# Side-chain replacements in a minibinder against a DUF218 domain-containing protein

The target is a DUF218 domain-containing protein from Candidatus Azambacteria.

Target sequence: MNVISDVAHSYSTLFQCFFSWKVRTSSDAAMRGAQVILAQSFGLAGDGIPGGASNEAMAKIVRELHRQYELPMVLQWEIADCLIDLPMVGVVREHRKFGKYLDTREVLVQSFLVCKKQGWTRVIVVAHPDHIWRVKKVAEKLGLDVFIPDTSSVPYDPHSIQSWTRNKIRFIPREIAARLLYFIKDWL

Starting binder sequence: NKSNMTEEDMKELMKKYRKMQKKYTKLYETNPEDPEAFEKLFEEFKKELREFFKEKGLDDVDSDPEEF

The two are predicted to dock like this:
Amino acid sequence: MNVISDVAHSYSTLFQCFFSWKVRTSSDAAMRGAQVILAQSFGLAGDGIPGGASNEAMAKIVRELHRQYELPMVLQWEIADCLIDLPMVGVVREHRKFGKYLDTREVLVQSFLVCKKQGWTRVIVVAHPDHIWRVKKVAEKLGLDVFIPDTSSVPYDPHSIQSWTRNKIRFIPREIAARLLYFIKDWL
Amino acid sequence: NKSNMTEEDMKELMKKYRKMQKKYTKLYETNPEDPEAFEKLFEEFKKELREFFKEKGLDDVDSDPEEF
Repeated sequence: MNVISDVAHSYSTLFQCFFSWKVRTSSDAAMRGAQVILAQSFGLAGDGIPGGASNEAMAKIVRELHRQYELPMVLQWEIADCLIDLPMVGVVREHRKFGKYLDTREVLVQSFLVCKKQGWTRVIVVAHPDHIWRVKKVAEKLGLDVFIPDTSSVPYDPHSIQSWTRNKIRFIPREIAARLLYFIKDWL
Repeated sequence: NKSNMTEEDMKELMKKYRKMQKKYTKLYETNPEDPEAFEKLFEEFKKELREFFKEKGLDDVDSDPEEF
């Protein structure tokens, strides 16, 4: 019964790790119920340098969502630092463990802790279109209700110092690896 | 010893997935109401993935290497 349902879920998740690259966007009605905007950065313009093509495009989307829905924001720093004129509730800058890479899950855990403190469970998530599936799955595993705006306009950044984020051919194999590592860790 | 996913790594990974998929299909056709058999199949596959990532130096892409 529950074991069979867990098996079917695991098989579906594993299939999605390889083959799910589009996520259904949420309606305006659904997003009007959200309590906060979260955002995951993609690419890095330089050491300590915010923005780049991908993050600037996402910052534009976050600005429009903030204007439209009047929501607080908890953002990863590469996006947040493109929006210095707006008040942030939280900015995720580094891993809580010294020296560790600030990965997708760590950003979401820190964002979730802010949401928990505020009593927020319904979140809009902004991320690169080829990254958003994993971001959504992790956020849902943490217990959040996730709404997805249209992020199809967010480009790859050909100048990112994170070479795997420069184009789709470089990114997709690494994203599949990350999805499978997250599957092993039961983070999806 | 970090490395990017090569085309060869991806092909090897796809081969492991397809092998697991064939075992899953066969199990579904012969013993669809045996949850322990399915759980064993997934744990075996996860073990193969952990070994693959450790061998390729990919086990610390988004995680603490001491947890693998």

Nothing here has been assayed; all structures and effects on binding are computed predictions.

## Round 1: F to W at position 45

For predicted binding, replacing F with W at binder position 45 is highly detrimental. F45, in helix 2, rests against target L14, whereas the W45 variant cannot be placed reliably on the target. Both side chains are aromatic, so the likely problem is the extra bulk of the indole. The starting sequence remains the working design.

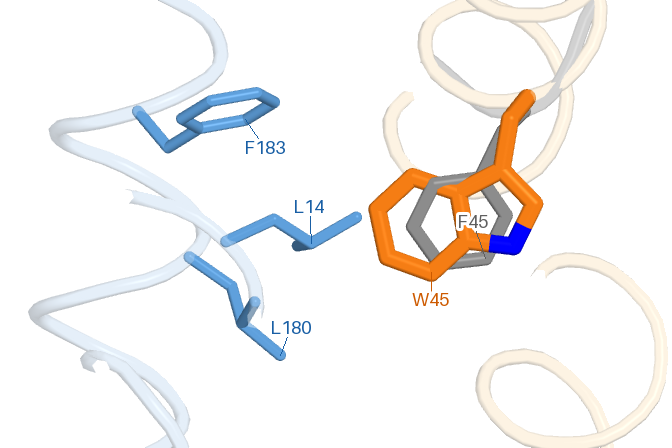
F to W at position 45 near target L14, L180 and F183, with the old side chain gray, the new one orange and target residues blue. The close-ups each come from a single predicted structure, whose polar contacts are dashed; the text follows the consensus of the predictions, so the two can differ.

## Round 2: L to Q at position 13, M to K at 14, E to D at 39

These three replacements bring a large predicted loss in complex formation, with no dependable binding arrangement. In helix 1 of the working design, L13 lies against target F18 and L180, and M14 against target F18 and F19. Binder E39, in helix 2, meets target V3. Polar groups probably suit the greasy patch around F18 poorly, though no single replacement can be blamed. All three are dropped.

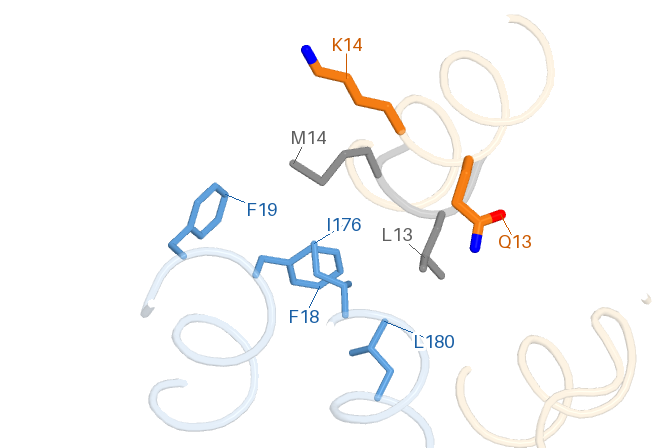
L to Q at position 13 and M to K at 14, overlaid on the earlier pose, with target F18, F19, I176 and L180.

## Round 3: Q to G at position 21, L to H at 49

The thing to know about this pair is that it greatly weakens the modelled interaction. Binder Q21 only grazes target Y11, while binder L49 sits against target L180 and I184; the variant has no trustworthy placement. Glycine may destabilize helix 1, and histidine may be too polar for those aliphatic neighbours. Neither is kept.

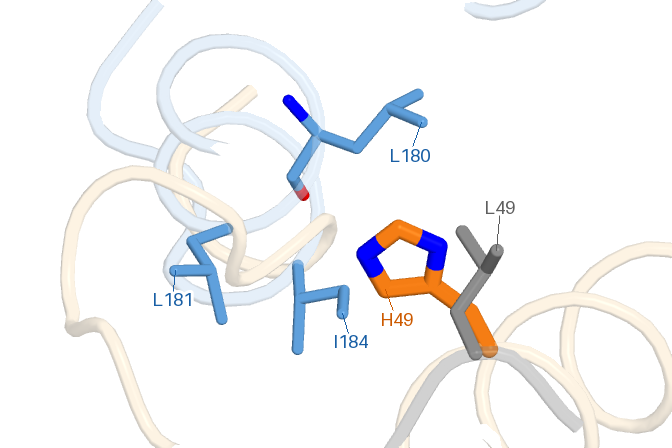
L to H at position 49, overlaid on the earlier pose, with target L180, L181 and I184.

## Round 4: M to L at position 10

As far as predicted binding goes, M to L at position 10 is neutral. M10, in helix 1, reaches target P173 and I176, and the shorter leucine keeps only I176. New contacts from binder M5 to target R174 and binder Y17 to target F15 may compensate. M10 stays.

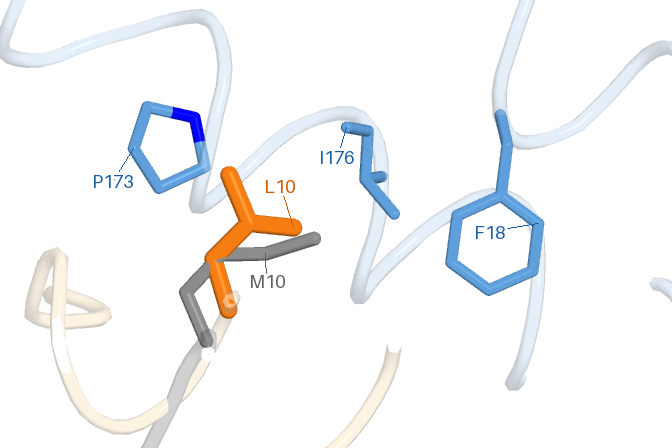
M to L at position 10, with target F18, P173 and I176.

## Round 5: V to E at position 61, D to R at 62

These replacements in the binder's C-terminal loop make no real difference to computed complex formation. V61 leans on target L181, but E61 finds no lasting partner. D62 skims target Y101, D103 and W187, and R62 skims target K100 instead. The loop seems to contribute little in this arrangement, and the working design is unchanged.

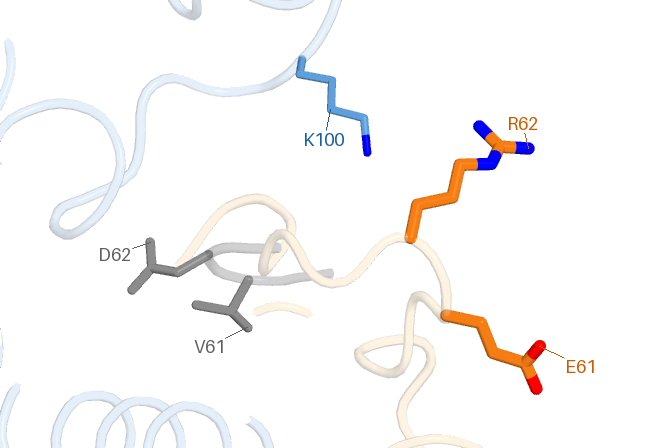
V to E at position 61 and D to R at 62 near target K100, with the old binder overlaid on the new pose.

## Round 6: E to A at position 36, F to L at 42

This helix 2 pair greatly strengthens the predicted interaction. Position 36 has no persistent target contact before or after. Binder F42 lies across target V7, S10 and Y11, whereas L42 nestles against target Y11 and F183. The backbones of binder L42 and F38 now both hydrogen-bond to target Y11, although binder M20, P35 and F38 lose contact with target L14, V3 and V7, respectively.

The smaller leucine may let the target tyrosine approach the helix, and alanine may stabilize that helix, but their contributions are not separated. Both enter the working design.

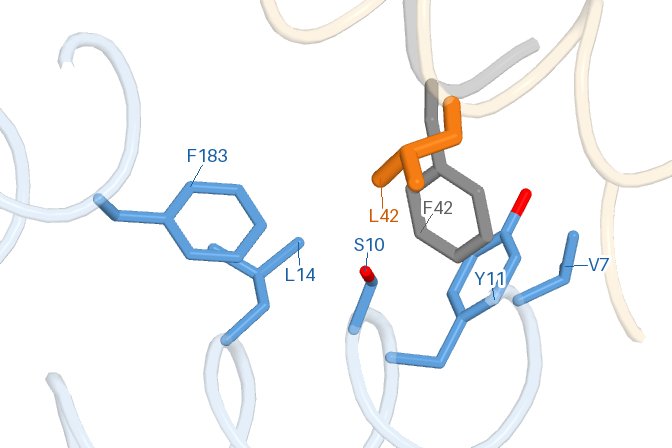
F to L at position 42, with target V7, S10, Y11, L14 and F183.

## Round 7: D to Q at position 64

In terms of predicted binding, D to Q at position 64 is beneficial. In the working design, this loop aspartate forms a salt bridge with target R105, while Q64 only brushes target K100 and Y101. The binder shifts, however, and its N4 now lies against target R174 and hydrogen-bonds to the backbone of target R170 and R174. Binder Y17 loses target F19. The benefit plausibly comes from this repositioning, since the local contacts do not explain it. Q64 is carried forward.

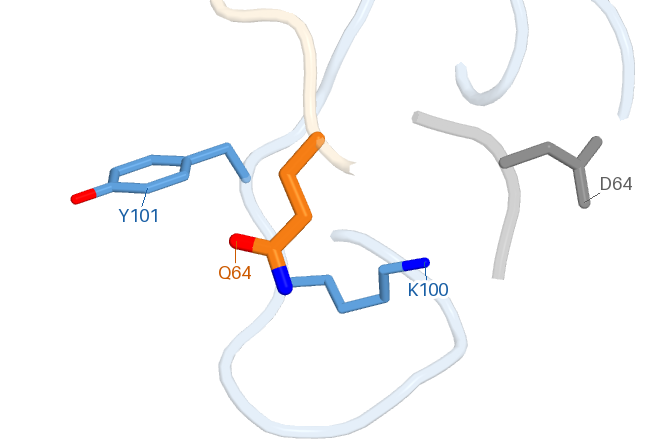
D to Q at position 64 near target K100 and Y101, with the old binder overlaid on the new pose.

## Round 8: L to K at position 13

The computed consequence of L to K at position 13 is a large loss in complex formation. L13 spans target F18 and L180, and with lysine no convincing complex emerges. Burying a charge between these nonpolar residues is probably costly. This isolates position 13 as sensitive and agrees with round 2, which put polar glutamine there. L13 stays.

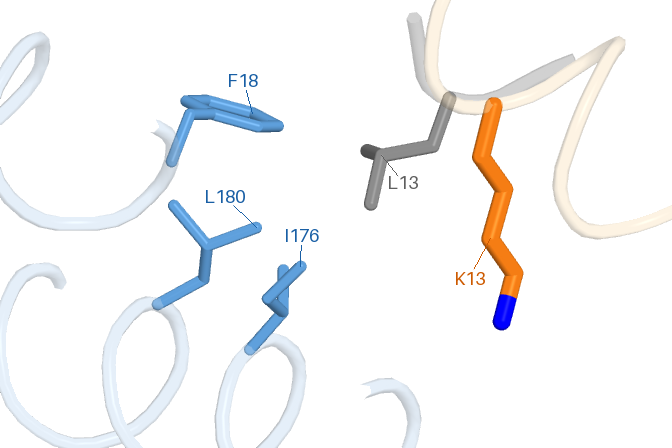
L to K at position 13, overlaid on the earlier pose, with target F18, I176 and L180.

## Round 9: L to M at position 41, F to T at 45, F to M at 53

Together, these helix 2 replacements leave the strength of the modelled interaction about where it is. Binder L41 hardly reaches target Y11, whereas M41 presses against it and adds a backbone hydrogen bond. T45 gives up the contact of F45 with target L14 to touch and hydrogen-bond to the same tyrosine. F53 covers target A177, L180, L181 and I184, but M53 keeps only A177. Gains around Y11 may offset the lost hydrophobic cover. None is adopted.

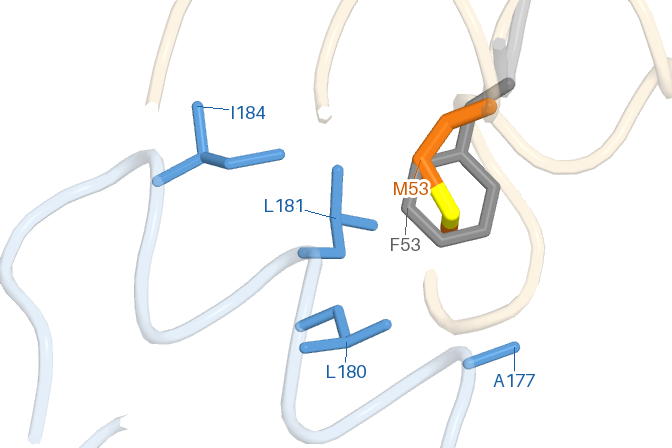
F to M at position 53, with target A177, L180, L181 and I184.

## Round 10: E to V at position 39, D to Q at 62, E to Y at 66

For expected binding, this set is neutral. Binder position 39 touches target V7 with either side chain. In the loop, D62 has no regular partner and Q62 only grazes target Y101, while Y66 makes less contact with target W164 than E66 does. Binder Y17 regains target F19, with no evident net benefit. The working design stands.

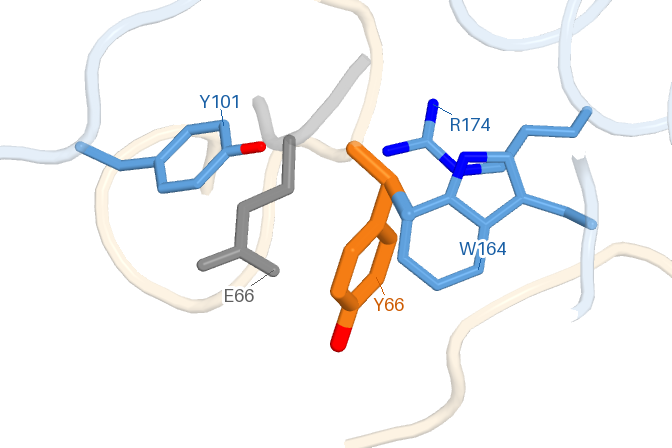
E to Y at position 66, with target Y101, W164 and R174.

## Round 11: V to I at position 61, P to K at 65

These two loop replacements make no appreciable difference to predicted complex formation. V61 touches target L181; the longer I61 also reaches target A177 and R174, with a backbone hydrogen bond to the latter. K65 settles against target Y101, which P65 only skims, and binder M14 loses target F19. Added contact does not guarantee a better design, and the pair is not adopted in this round.

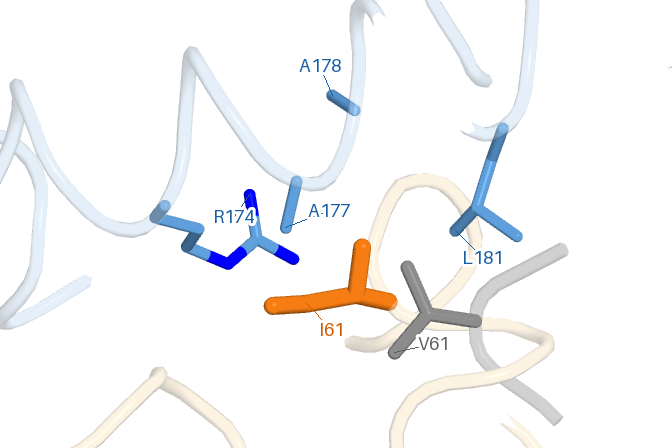
V to I at position 61, with target R174, A177, A178 and L181.

## Round 12: E to R at position 39, V to I at 61, P to K at 65

The point to note about this trio is that it strengthens the predicted interaction. I61 and K65 repeat their contacts from round 11, with I61 also reaching target A178, and binder M14 again loses target F19. Binder D62 now meets target D103 and hydrogen-bonds to the backbone of target T104, while the backbone of binder S63 bonds to target R174.

Only R39 distinguishes this variant from the previous one, so it appears to tip the balance in this combination. Like E39, it lies against target V7, so its own contacts do not explain why. All three replacements join the working design.

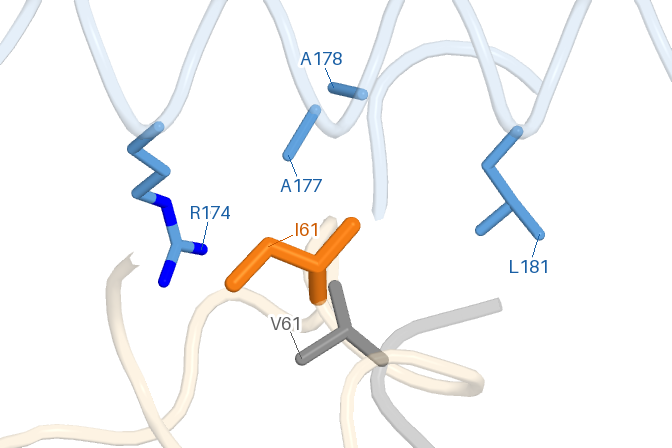
V to I at position 61 in the round 12 variant, with target R174, A177, A178 and L181.

## Round 13: L to F at position 49, R to N at 50

As far as modelled binding goes, this helix 2 pair is detrimental. Binder L49 and R50 both lie against target I184. F49 meets target L14 instead, and the shorter N50 scarcely reaches I184. Binder F45 loses target L14 and binder F53 loses I184, although binder M20 and K46 respectively pick up those partners. The new ring may displace well-fitted neighbours, but asparagine could also contribute. Both are discarded.

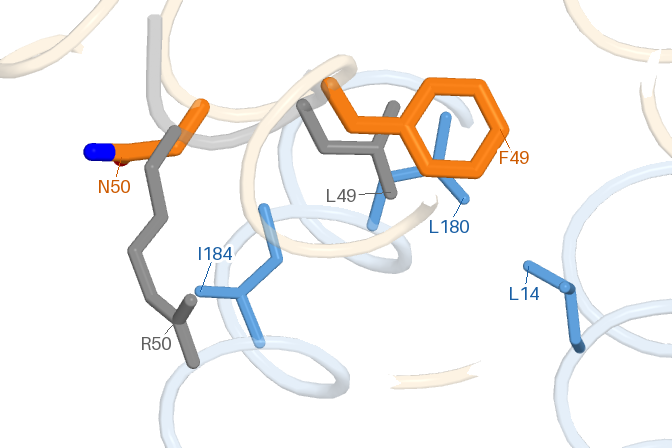
L to F at position 49 and R to N at 50, with target L14, L180 and I184.

## Round 14: Y to R at position 17, I to P at 61, E to D at 67

The predicted result of these replacements is a loss in complex formation. In helix 1, R17 keeps the tyrosine's contacts with target F18 and F19 but loses target L14. P61 gives up the packing of I61 and its backbone hydrogen bond to target R174. D67 loses the hydrogen bonds of E67 to target I161 and S163, along with contact to target W164. Proline's constrained backbone may redirect the loop, though the three effects cannot be separated. None is kept.

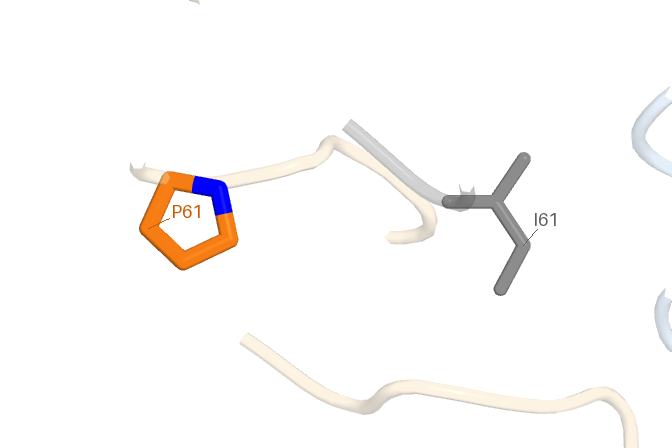
I to P at position 61, with the old binder overlaid on the new pose and no target residue near enough to draw.

## Round 15: L to S at position 41, E to D at 67

This pair leaves the computed strength of the interaction essentially unchanged. Binder position 41 only brushes target Y11 either way. D67 preserves the glutamate's links to target I161, S163 and W164, and adds a hydrogen bond to the S163 backbone. The shorter acid can evidently fit, which points toward R17 or P61 as the trouble in round 14. The working design keeps L41 and E67.

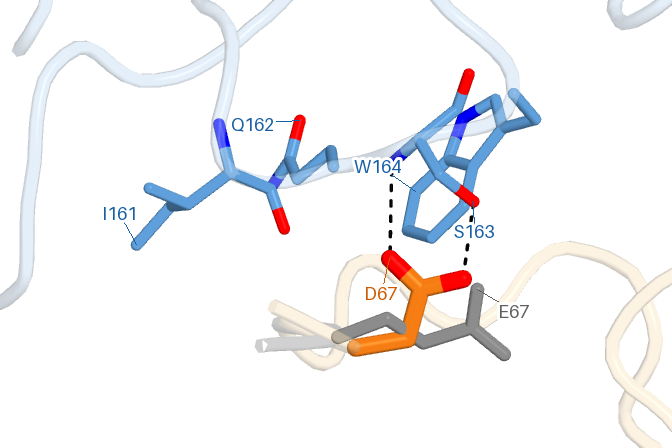
E to D at position 67, with target I161, Q162, S163 and W164.

## Round 16: M to R at position 5, Q to I at 64

For predicted binding, these replacements in the two terminal loops are detrimental. Binder M5 covers target P173, I176 and A177, while R5 makes no lasting contact. In the current working design, Q64 hydrogen-bonds to target Q76 through its side chain and to target L102 and Q162 through its backbone. I64 instead lies against target A177 and L181.

The binder shifts, and its S3 and N4 lose their hydrogen bonds around target R170 and R174. Charge at a nonpolar site and a hydrocarbon at a polar one may both contribute. Neither is retained.

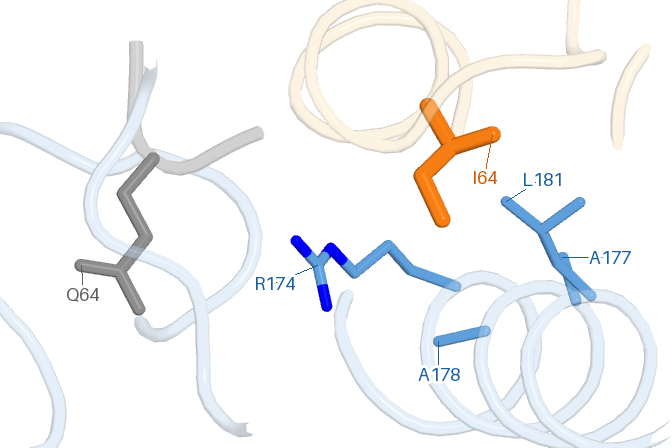
Q to I at position 64 near target R174, A177, A178 and L181, with the old binder overlaid on the new pose.

## Round 17: M to F at position 10

M to F at position 10 makes little difference to modelled complex formation. Like leucine earlier, phenylalanine keeps target I176 and loses target P173. Binder M5 also loses target I176, and binder F53 loses target I184. Position 10 seems to accept hydrophobic side chains of several shapes. M10 stays.

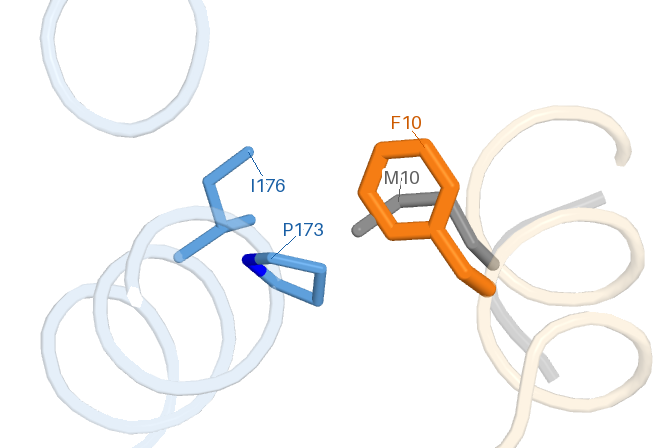
M to F at position 10, with target P173 and I176.

## Round 18: S to E at position 3

S to E at position 3, in the N-terminal loop, leaves the predicted interaction much as it is. Both residues hydrogen-bond to target R174 through their backbone, which probably explains why the side chain matters little. S3 stays.

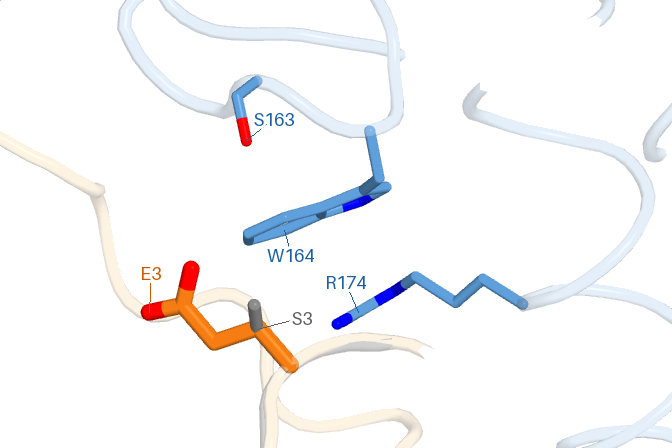
S to E at position 3, with target S163, W164 and R174.

## The final design and what the target wants

The best design overall is the one from round 12, predicted to bind far better than the start and with a confidently modelled interface. It carries A36, R39, L42, I61, Q64 and K65.

Final binder sequence: NKSNMTEEDMKELMKKYRKMQKKYTKLYETNPEDPAAFRKLLEEFKKELREFFKEKGLDDIDSQKEEF

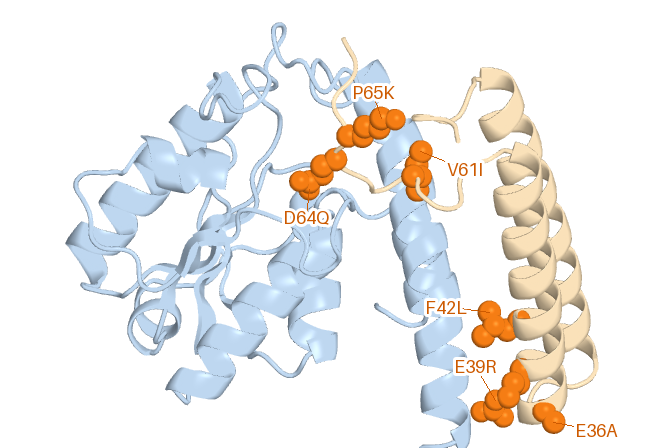
The whole final complex, with the target pale blue, the binder pale orange and side chains that differ from the start as orange spheres.

The predictions favor a hydrophobic face against the target's helices. Binder L13, between target F18 and L180, has the clearest support. Binder Y17 and F45 cover target L14, binder L49 and F53 cover target I184, and binder M5 and M10 cover target P173 and I176. Leucine at 42, tested together with alanine at 36, is favored where target Y11 hydrogen-bonds to the helix 2 backbone.

In the loops, the predictions favor glutamine at 64 and a conformation that lets binder N4, D62 and E67 form hydrogen bonds. I61 and K65 show a benefit only with R39 present. Other hydrophobic residues at 10, glutamate at 3, and serine at 41 with aspartate at 67 appear tolerated.

The predictions argue most clearly against lysine at 13 and tryptophan at 45. With less certainty, because these replacements come in groups, they also disfavor positive charge at 5, 14 or 17, histidine or phenylalanine at 49, proline at 61 and isoleucine at 64.